The target was a response regulator from Hyphomicrobiales, possibly just one domain of it: MSGDAIVIIEDNEDLRDEIVDYLRRRGRAAVGCRTLAEAQDVCRQQSPAVVVADIHLPDGDGVTFCRDMAERYPDIKWVLMSGNADLVRQGNQARTSAFAVIDKPIPLRTLDRFVADATVRRAR

The starting design was a 66-residue minibinder: MKFSKEEMRRHMAAMERELGADFEAQVLFFNALINDEEASLDQIQRFLNYAQPNFEAILEEKRAQQ

Predicted starting complex, target first:
Amino acid sequence: MSGDAIVIIEDNEDLRDEIVDYLRRRGRAAVGCRTLAEAQDVCRQQSPAVVVADIHLPDGDGVTFCRDMAERYPDIKWVLMSGNADLVRQGNQARTSAFAVIDKPIPLRTLDRFVADATVRRAR
Amino acid sequence: MKFSKEEMRRHMAAMERELGADFEAQVLFFNALINDEEASLDQIQRFLNYAQPNFEAILEEKRAQQ
């Protein structure tokens, strides 16, 4: 039970609900967060297997958040979602060893398969 | 640009062999992405374009430790 949660951090309600609802239809314990602060609370309480975060959020930068949290929670697999302009800027300057970075819109079938694979490796 | 799916798979596999667990999230996401019929070649290429500088940075750090 613990360690199977999937956290989706996205401030756009329609996009957040689309991702969360899709994963729930696939049987995943998906949790939506509007802010990084909410996601931090979920990570503390539930130890999720996967966190998917938008890079730009109302209360901060998703890249910085994920880098800092990865030090505290080394078993979480992180995915960062970015807009087209963000991906271009990141391609030349970002150094992240713990993250997958994908442009929006995130392919939902890809995310579901990634979650399945990440959860299997954790649950043993 | 430029890579076929097969070339992309070989490139990612080489990065995985070199770095192993230090690159696991990128490898898992790539494997899911390359096999998703709805993902475009452009999106897969952009994913790989991000992963390449990340791989090189980690490798440089390991080289600096000799």

The site ran from the target's strand residues K77, V79 and F99 to D103, through a loop, to the helix bearing T110, F114, D117 and R121. The binder covered it with its second and third helices, setting its own F29 in the hydrophobic middle. Every structure and outcome here reflects a computed prediction of the interface, not a laboratory measurement.

## Variant 1

In L33->I/E38->R/R46->M, the binder's leucine had rested on target I102 and T110, its glutamate had grazed R109, and its arginine had paired with D103. The variant ranked far worse than the start. No reliable pose emerged, so the lost salt bridge was only one possible cause.

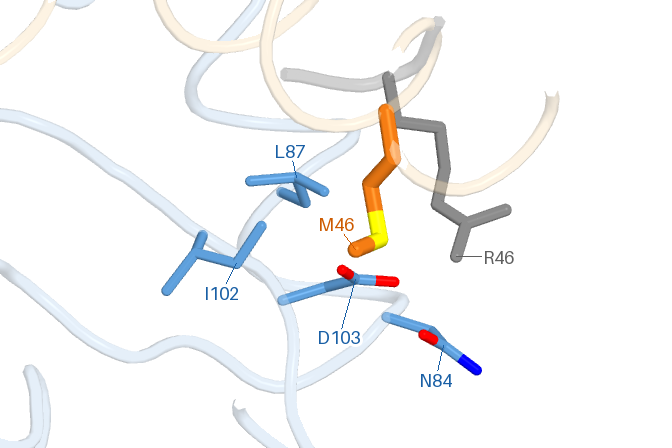
R46->M overlaid on the earlier pose near target I102 and D103, with the old side chain gray, the new orange and target residues blue. Each close-up shows one of several predicted models, with close polar atoms joined by dashes; only those that persist from model to model count as bonds in the text.

## Variant 2

A25->V/L28->K/D36->S changed residues that had met target F99, F114 and R121, and T110, respectively. Predicted affinity was essentially unchanged. Valine added target K77, A98 and F114, while lysine paired with D117 but sat near the like-charged R121. Serine kept a hydrogen bond to T110 but lost the one to its backbone. Gains and costs may have cancelled.

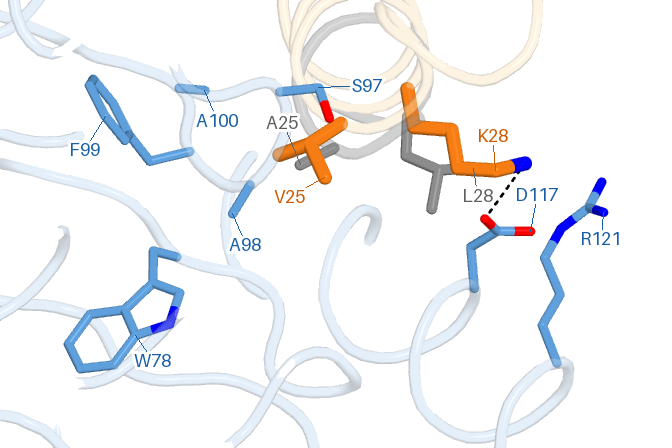
A25->V/L28->K with target A98, F99, D117 and R121.

## Variant 3

Before L28->A/E38->D/Q43->S, the leucine lay against target F114 and R121, the glutamate skimmed R109, and the glutamine touched I102 and P107 while hydrogen-bonding to the D103 and P105 backbone. Predicted affinity fell sharply. Aspartate gained a salt bridge to target R109, but alanine kept only F114 and serine had no stable partner, probably being too short to reach the backbone.

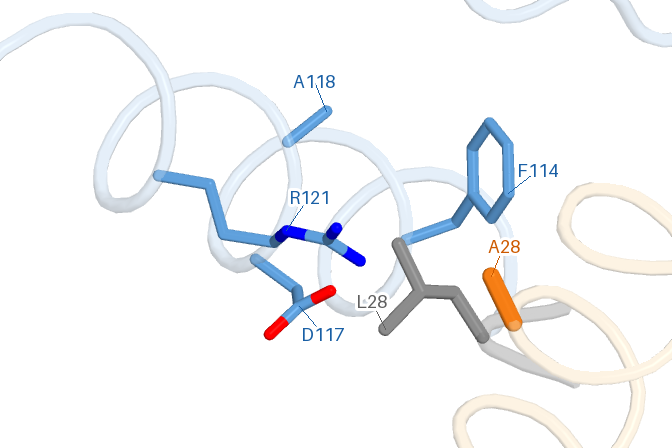
L28->A with target F114, D117 and R121.

## Variant 4

E38->M/N54->Y/I58->V replaced residues that only brushed target R109, R95 and S97, respectively. It ranked far below the start and could not be placed with confidence. Such faint original contacts did not explain the drop.

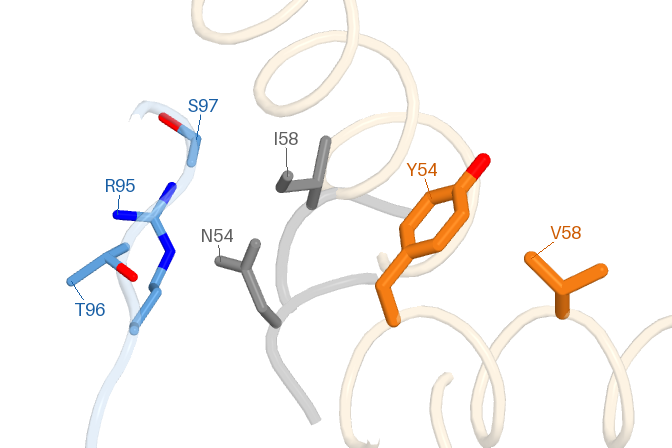
N54->Y/I58->V overlaid on the earlier pose beside target R95, T96 and S97.

## Variant 5

L33->M/D36->G/I58->L altered the leucine on target I102 and T110, the aspartate bonded to T110, and the isoleucine near S97. These substitutions were expected to hurt badly. The pose was uncertain, but glycine has no side chain to accept hydrogen bonds and may have loosened the binder's loop.

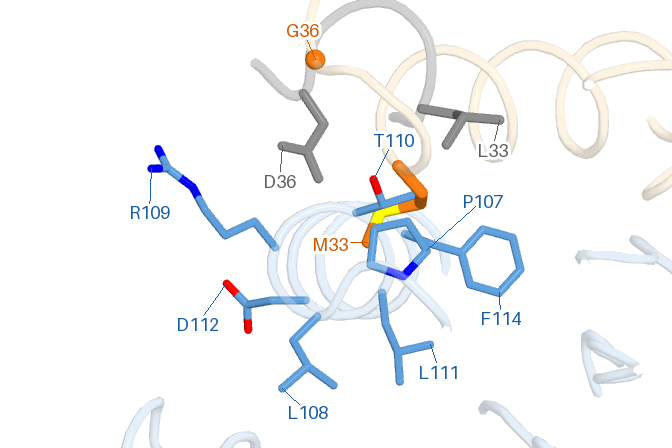
L33->M/D36->G superimposed on the earlier pose near target P107, T110 and F114.

## Variant 6

In E24->M/A25->S/D36->M, the glutamate had formed salt bridges with target K77 and R121, the alanine had touched F99, and the aspartate had bonded to T110. Predicted affinity was much lower, with no dependable pose. Methionine could replace neither carboxylate's polar interactions, a plausible cost.

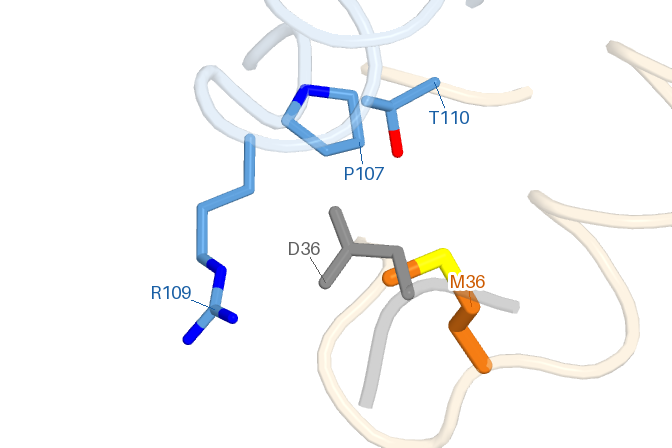
D36->M overlaid on the earlier pose by target P107, R109 and T110.

## Variant 7

A25->M/D36->N/N54->T exchanged the alanine on target F99, the aspartate on T110 and the asparagine skirting R95. It ranked worse. Methionine added target K77, A98 and F114, and threonine merely grazed T96. Binder N36 missed the T110 backbone, but so had serine in variant 2, so the bulk of methionine may have contributed.

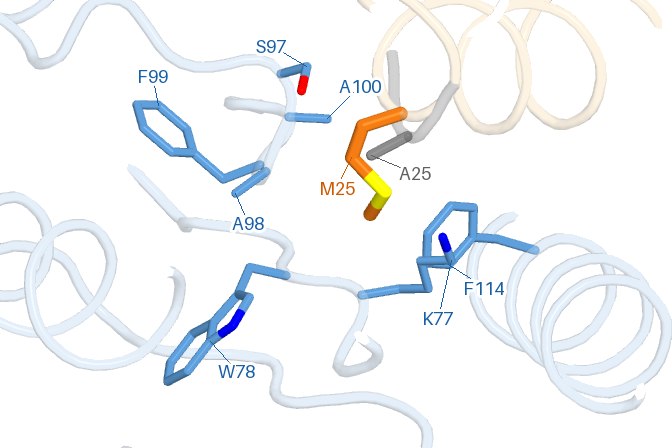
A25->M among target K77, A98, F99 and F114.

## Variant 8

F29->T/F47->W/Y50->N changed three aromatics. Binder F29 had nestled among target V79, A100, I102, I106, T110 and F114, while F47 covered target A100 to I102 and Y50 leaned on V101. The ranking was far worse. Threonine retained only target A100 and I102, tryptophan touched A100 and bonded to the V101 backbone, and asparagine made only glancing contact. Emptying the hydrophobic center was a likely cause.

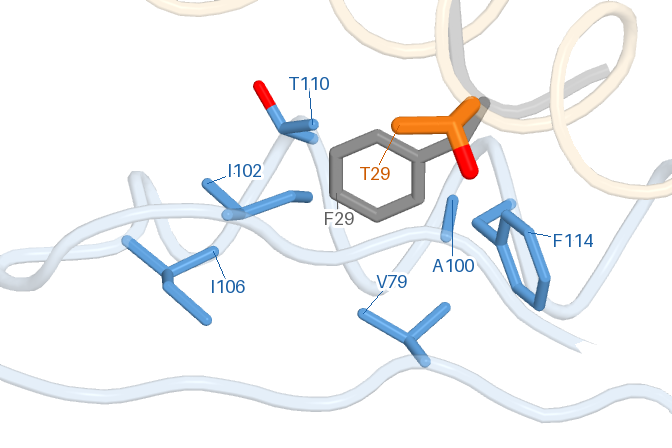
F29->T with target V79, I102, I106 and F114.

## Variant 9

In D22->E/A25->I/A32->H, the aspartate had no regular partner, the first alanine touched target F99, and the second faced T110, R113 and F114. Predicted affinity was higher, and this became the current lead. Isoleucine spread across target K77, A98, F99, A100 and F114. Histidine kept alanine's contacts and added a hydrogen bond to D117, while glutamate just reached S97. Fuller packing and the new bond could each have helped.

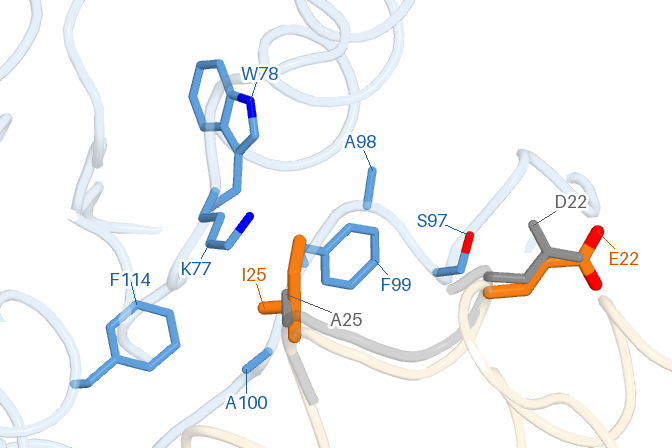
A25->I/D22->E with target K77, S97, F99 and F114.

## Variant 10

I25->R/L33->R/Y50->D put charges in place of that isoleucine, the leucine on target I102 and T110, and the tyrosine, which now touched target L87 and V101 to D103 and hydrogen-bonded to D103. It ranked far worse than the current lead. No convincing complex formed, perhaps because burying charges against largely nonpolar surface strips them of water without compensation.

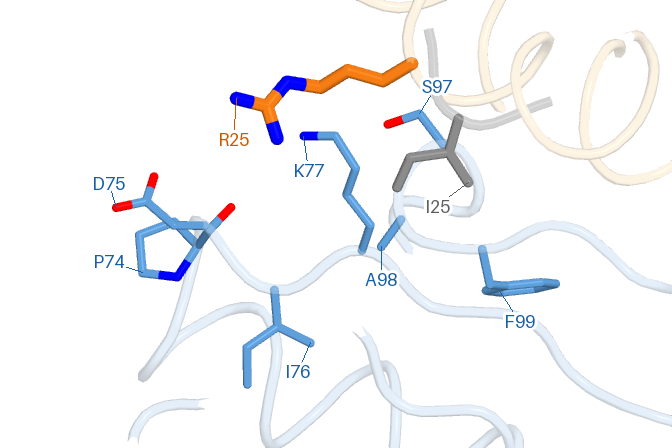
I25->R overlaid on the earlier pose near target K77, A98 and F99.

## Variant 11

E22->L/F29->Y/Y50->K involved the glutamate near target S97, the central phenylalanine, and the tyrosine bonded to target D103. A large loss of affinity was predicted, and the pose was unresolved. The added hydroxyl at binder position 29 may have suited its nonpolar pocket poorly, though the other substitutions could also have mattered.

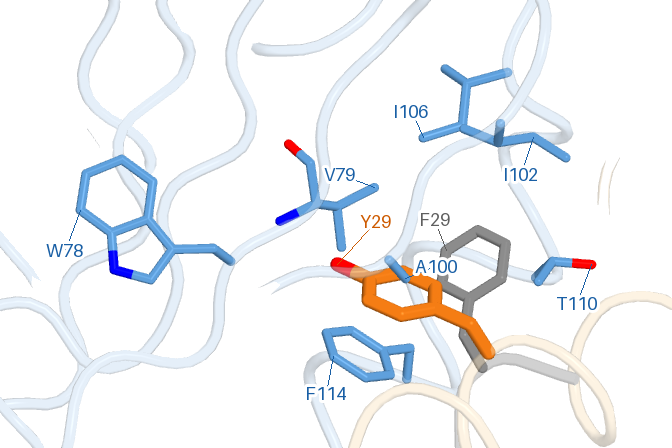
F29->Y superimposed on the earlier pose among target V79, I102 and F114.

## Variant 12

I25->L/L33->A/Q43->W replaced the isoleucine by target F99, the leucine on I102 and T110, and the glutamine bonded to the D103 and P105 backbone. The combination was expected to hurt. Tryptophan kept those backbone bonds in the model, but the new leucine reached only target K77 and F99, and alanine lost I102. Thinner hydrophobic packing seemed responsible.

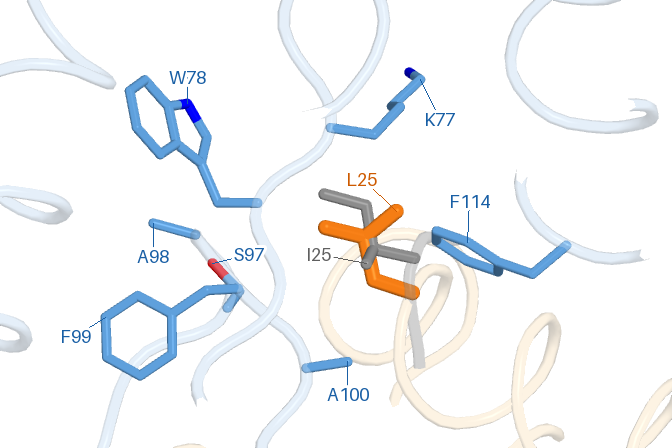
I25->L with target K77, F99, A100 and F114.

## Variant 13

For I25->V/P53->G/E61->F, the isoleucine had contacted target K77, A98 to A100 and F114, the proline had no lasting contact, and the glutamate had rested on R95. The variant ranked better and took over as the current lead. Valine preserved all of isoleucine's partners, neither glycine nor phenylalanine engaged the target steadily, and binder A57 gained target N92. These contacts did not clearly account for the improvement.

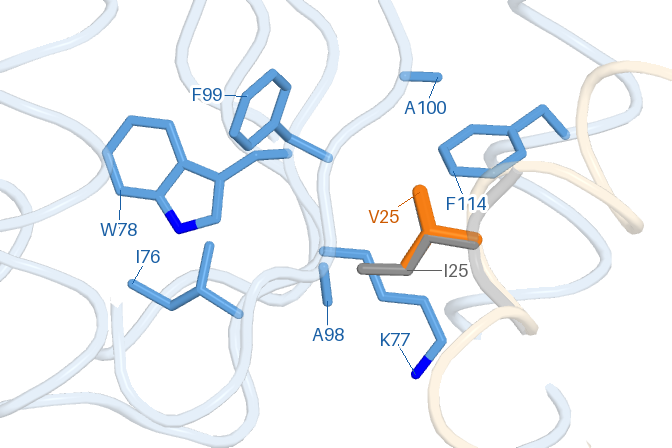
I25->V amid target K77, A98, F99 and F114.

## Variant 14

V25->A/D36->N/F47->M changed that valine, the aspartate bonded to target T110, and the phenylalanine over A100 to I102. Predicted affinity dropped. Alanine scarcely reached its neighbors, asparagine lost the bond to the target's T110 backbone, and methionine held only I102. Each loss could have contributed.

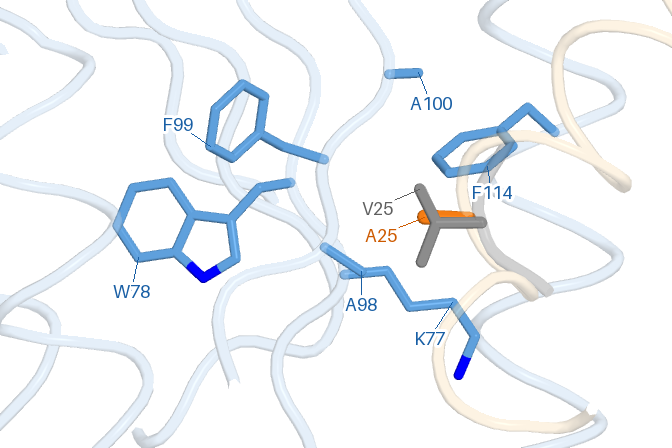
V25->A with target K77, A98, A100 and F114.

## Variant 15

Of the residues replaced in F23->L/Q52->E/I58->T, only the isoleucine had a steady partner, target S97. This variant ranked below the current lead. Threonine only skimmed target T96, while binder V25 lost target A98 and binder A57 lost target N92, suggesting a shift along this edge.

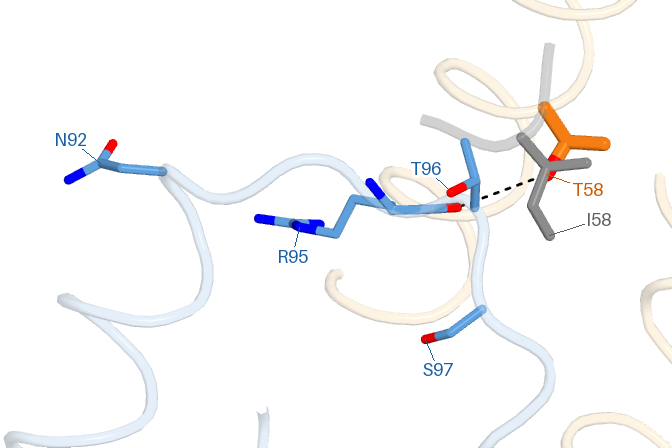
I58->T near target N92, T96 and S97.

## Variant 16

E22->I/F29->Y/D36->E altered the glutamate beside target S97, the phenylalanine in the central pocket, and the aspartate on T110. Predicted affinity was far lower, and no trustworthy pose was found. As in variant 11, a buried hydroxyl was suspect, although the longer glutamate might also have misaligned the bonds to target T110.

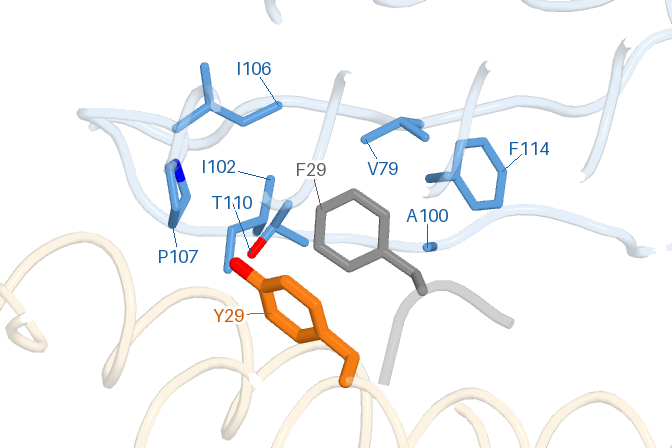
F29->Y overlaid on the earlier pose with target V79, I106 and F114.

## Variant 17

In L28->E/R46->H/N54->S, the leucine had lain on target F114 and R121, the arginine had paired with D103, and the asparagine had hydrogen-bonded to N92. The ranking hardly moved, and the current lead stayed. Glutamate kept target F114 and formed salt bridges with K77 and R121, histidine hydrogen-bonded to D103, and serine lost N92. The new charge pairs may have offset the losses.

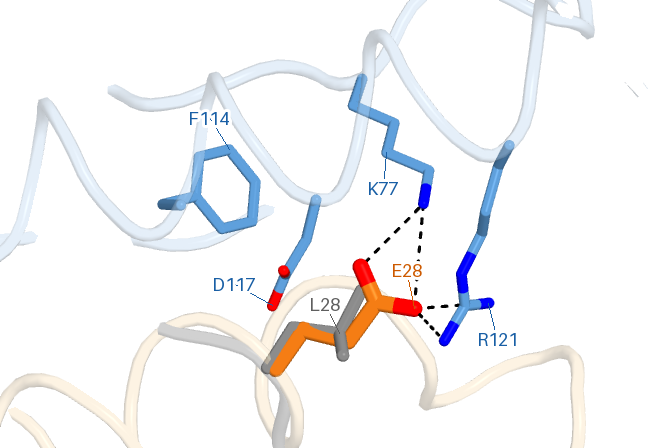
L28->E with target K77, F114 and R121.

## Variant 18

L28->F/H32->N/N54->D replaced the leucine on target F114 and R121, the histidine on T110, R113 and D117, and the asparagine on N92. It ranked worse. Phenylalanine kept leucine's partners and binder N32 still bonded to target D117, but aspartate left N92 and binder E24 lost its salt bridge to target R121. Those polar losses offered a possible explanation.

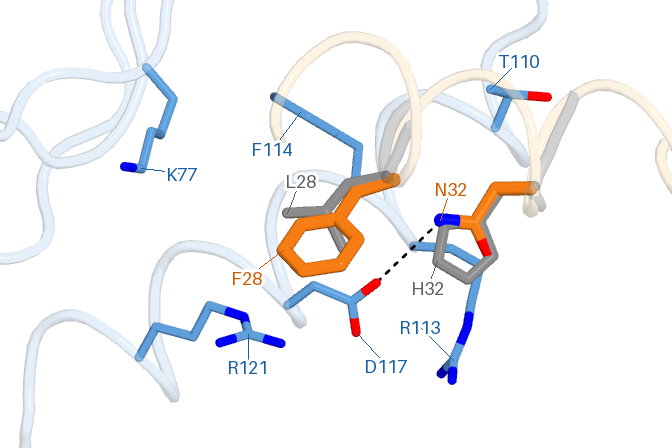
H32->N/L28->F with target R113, F114, D117 and R121.

## The final design and the target's preferences

Variant 13 was the best overall, carrying D22->E/A25->V/A32->H/P53->G/E61->F and ranking far better than the start, with a confidently predicted interface: MKFSKEEMRRHMAAMERELGAEFEVQVLFFNHLINDEEASLDQIQRFLNYAQGNFEAILEFKRAQQ

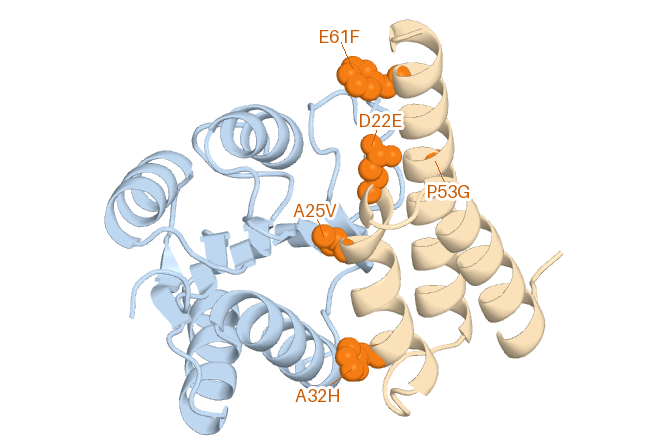
The whole final complex, with the target pale blue, the binder pale orange and side chains that differ from the start as orange spheres.

The predictions favored a hydrophobic center built from binder F29 in the pocket around target V79, I102 and F114, flanked by binder L33, F47 and Y50. At binder position 25 they preferred a beta-branched valine or isoleucine against target F99 and F114.

Around that center they favored polar anchors: binder D36 to target T110, Q43 to the target's D103 and P105 backbone, H32 to target D117, N54 to target N92, and salt bridges from binder E24 and R46 to target R121 and D103. Binder position 28 appeared to tolerate long charged side chains that still covered target F114.

Since substitutions always came in groups, individual preferences remained inferences. The predictions argued against tyrosine or threonine at binder position 29, charges in the hydrophobic center, replacing L33, shortening Q43, and giving up hydrogen bonding at position 36.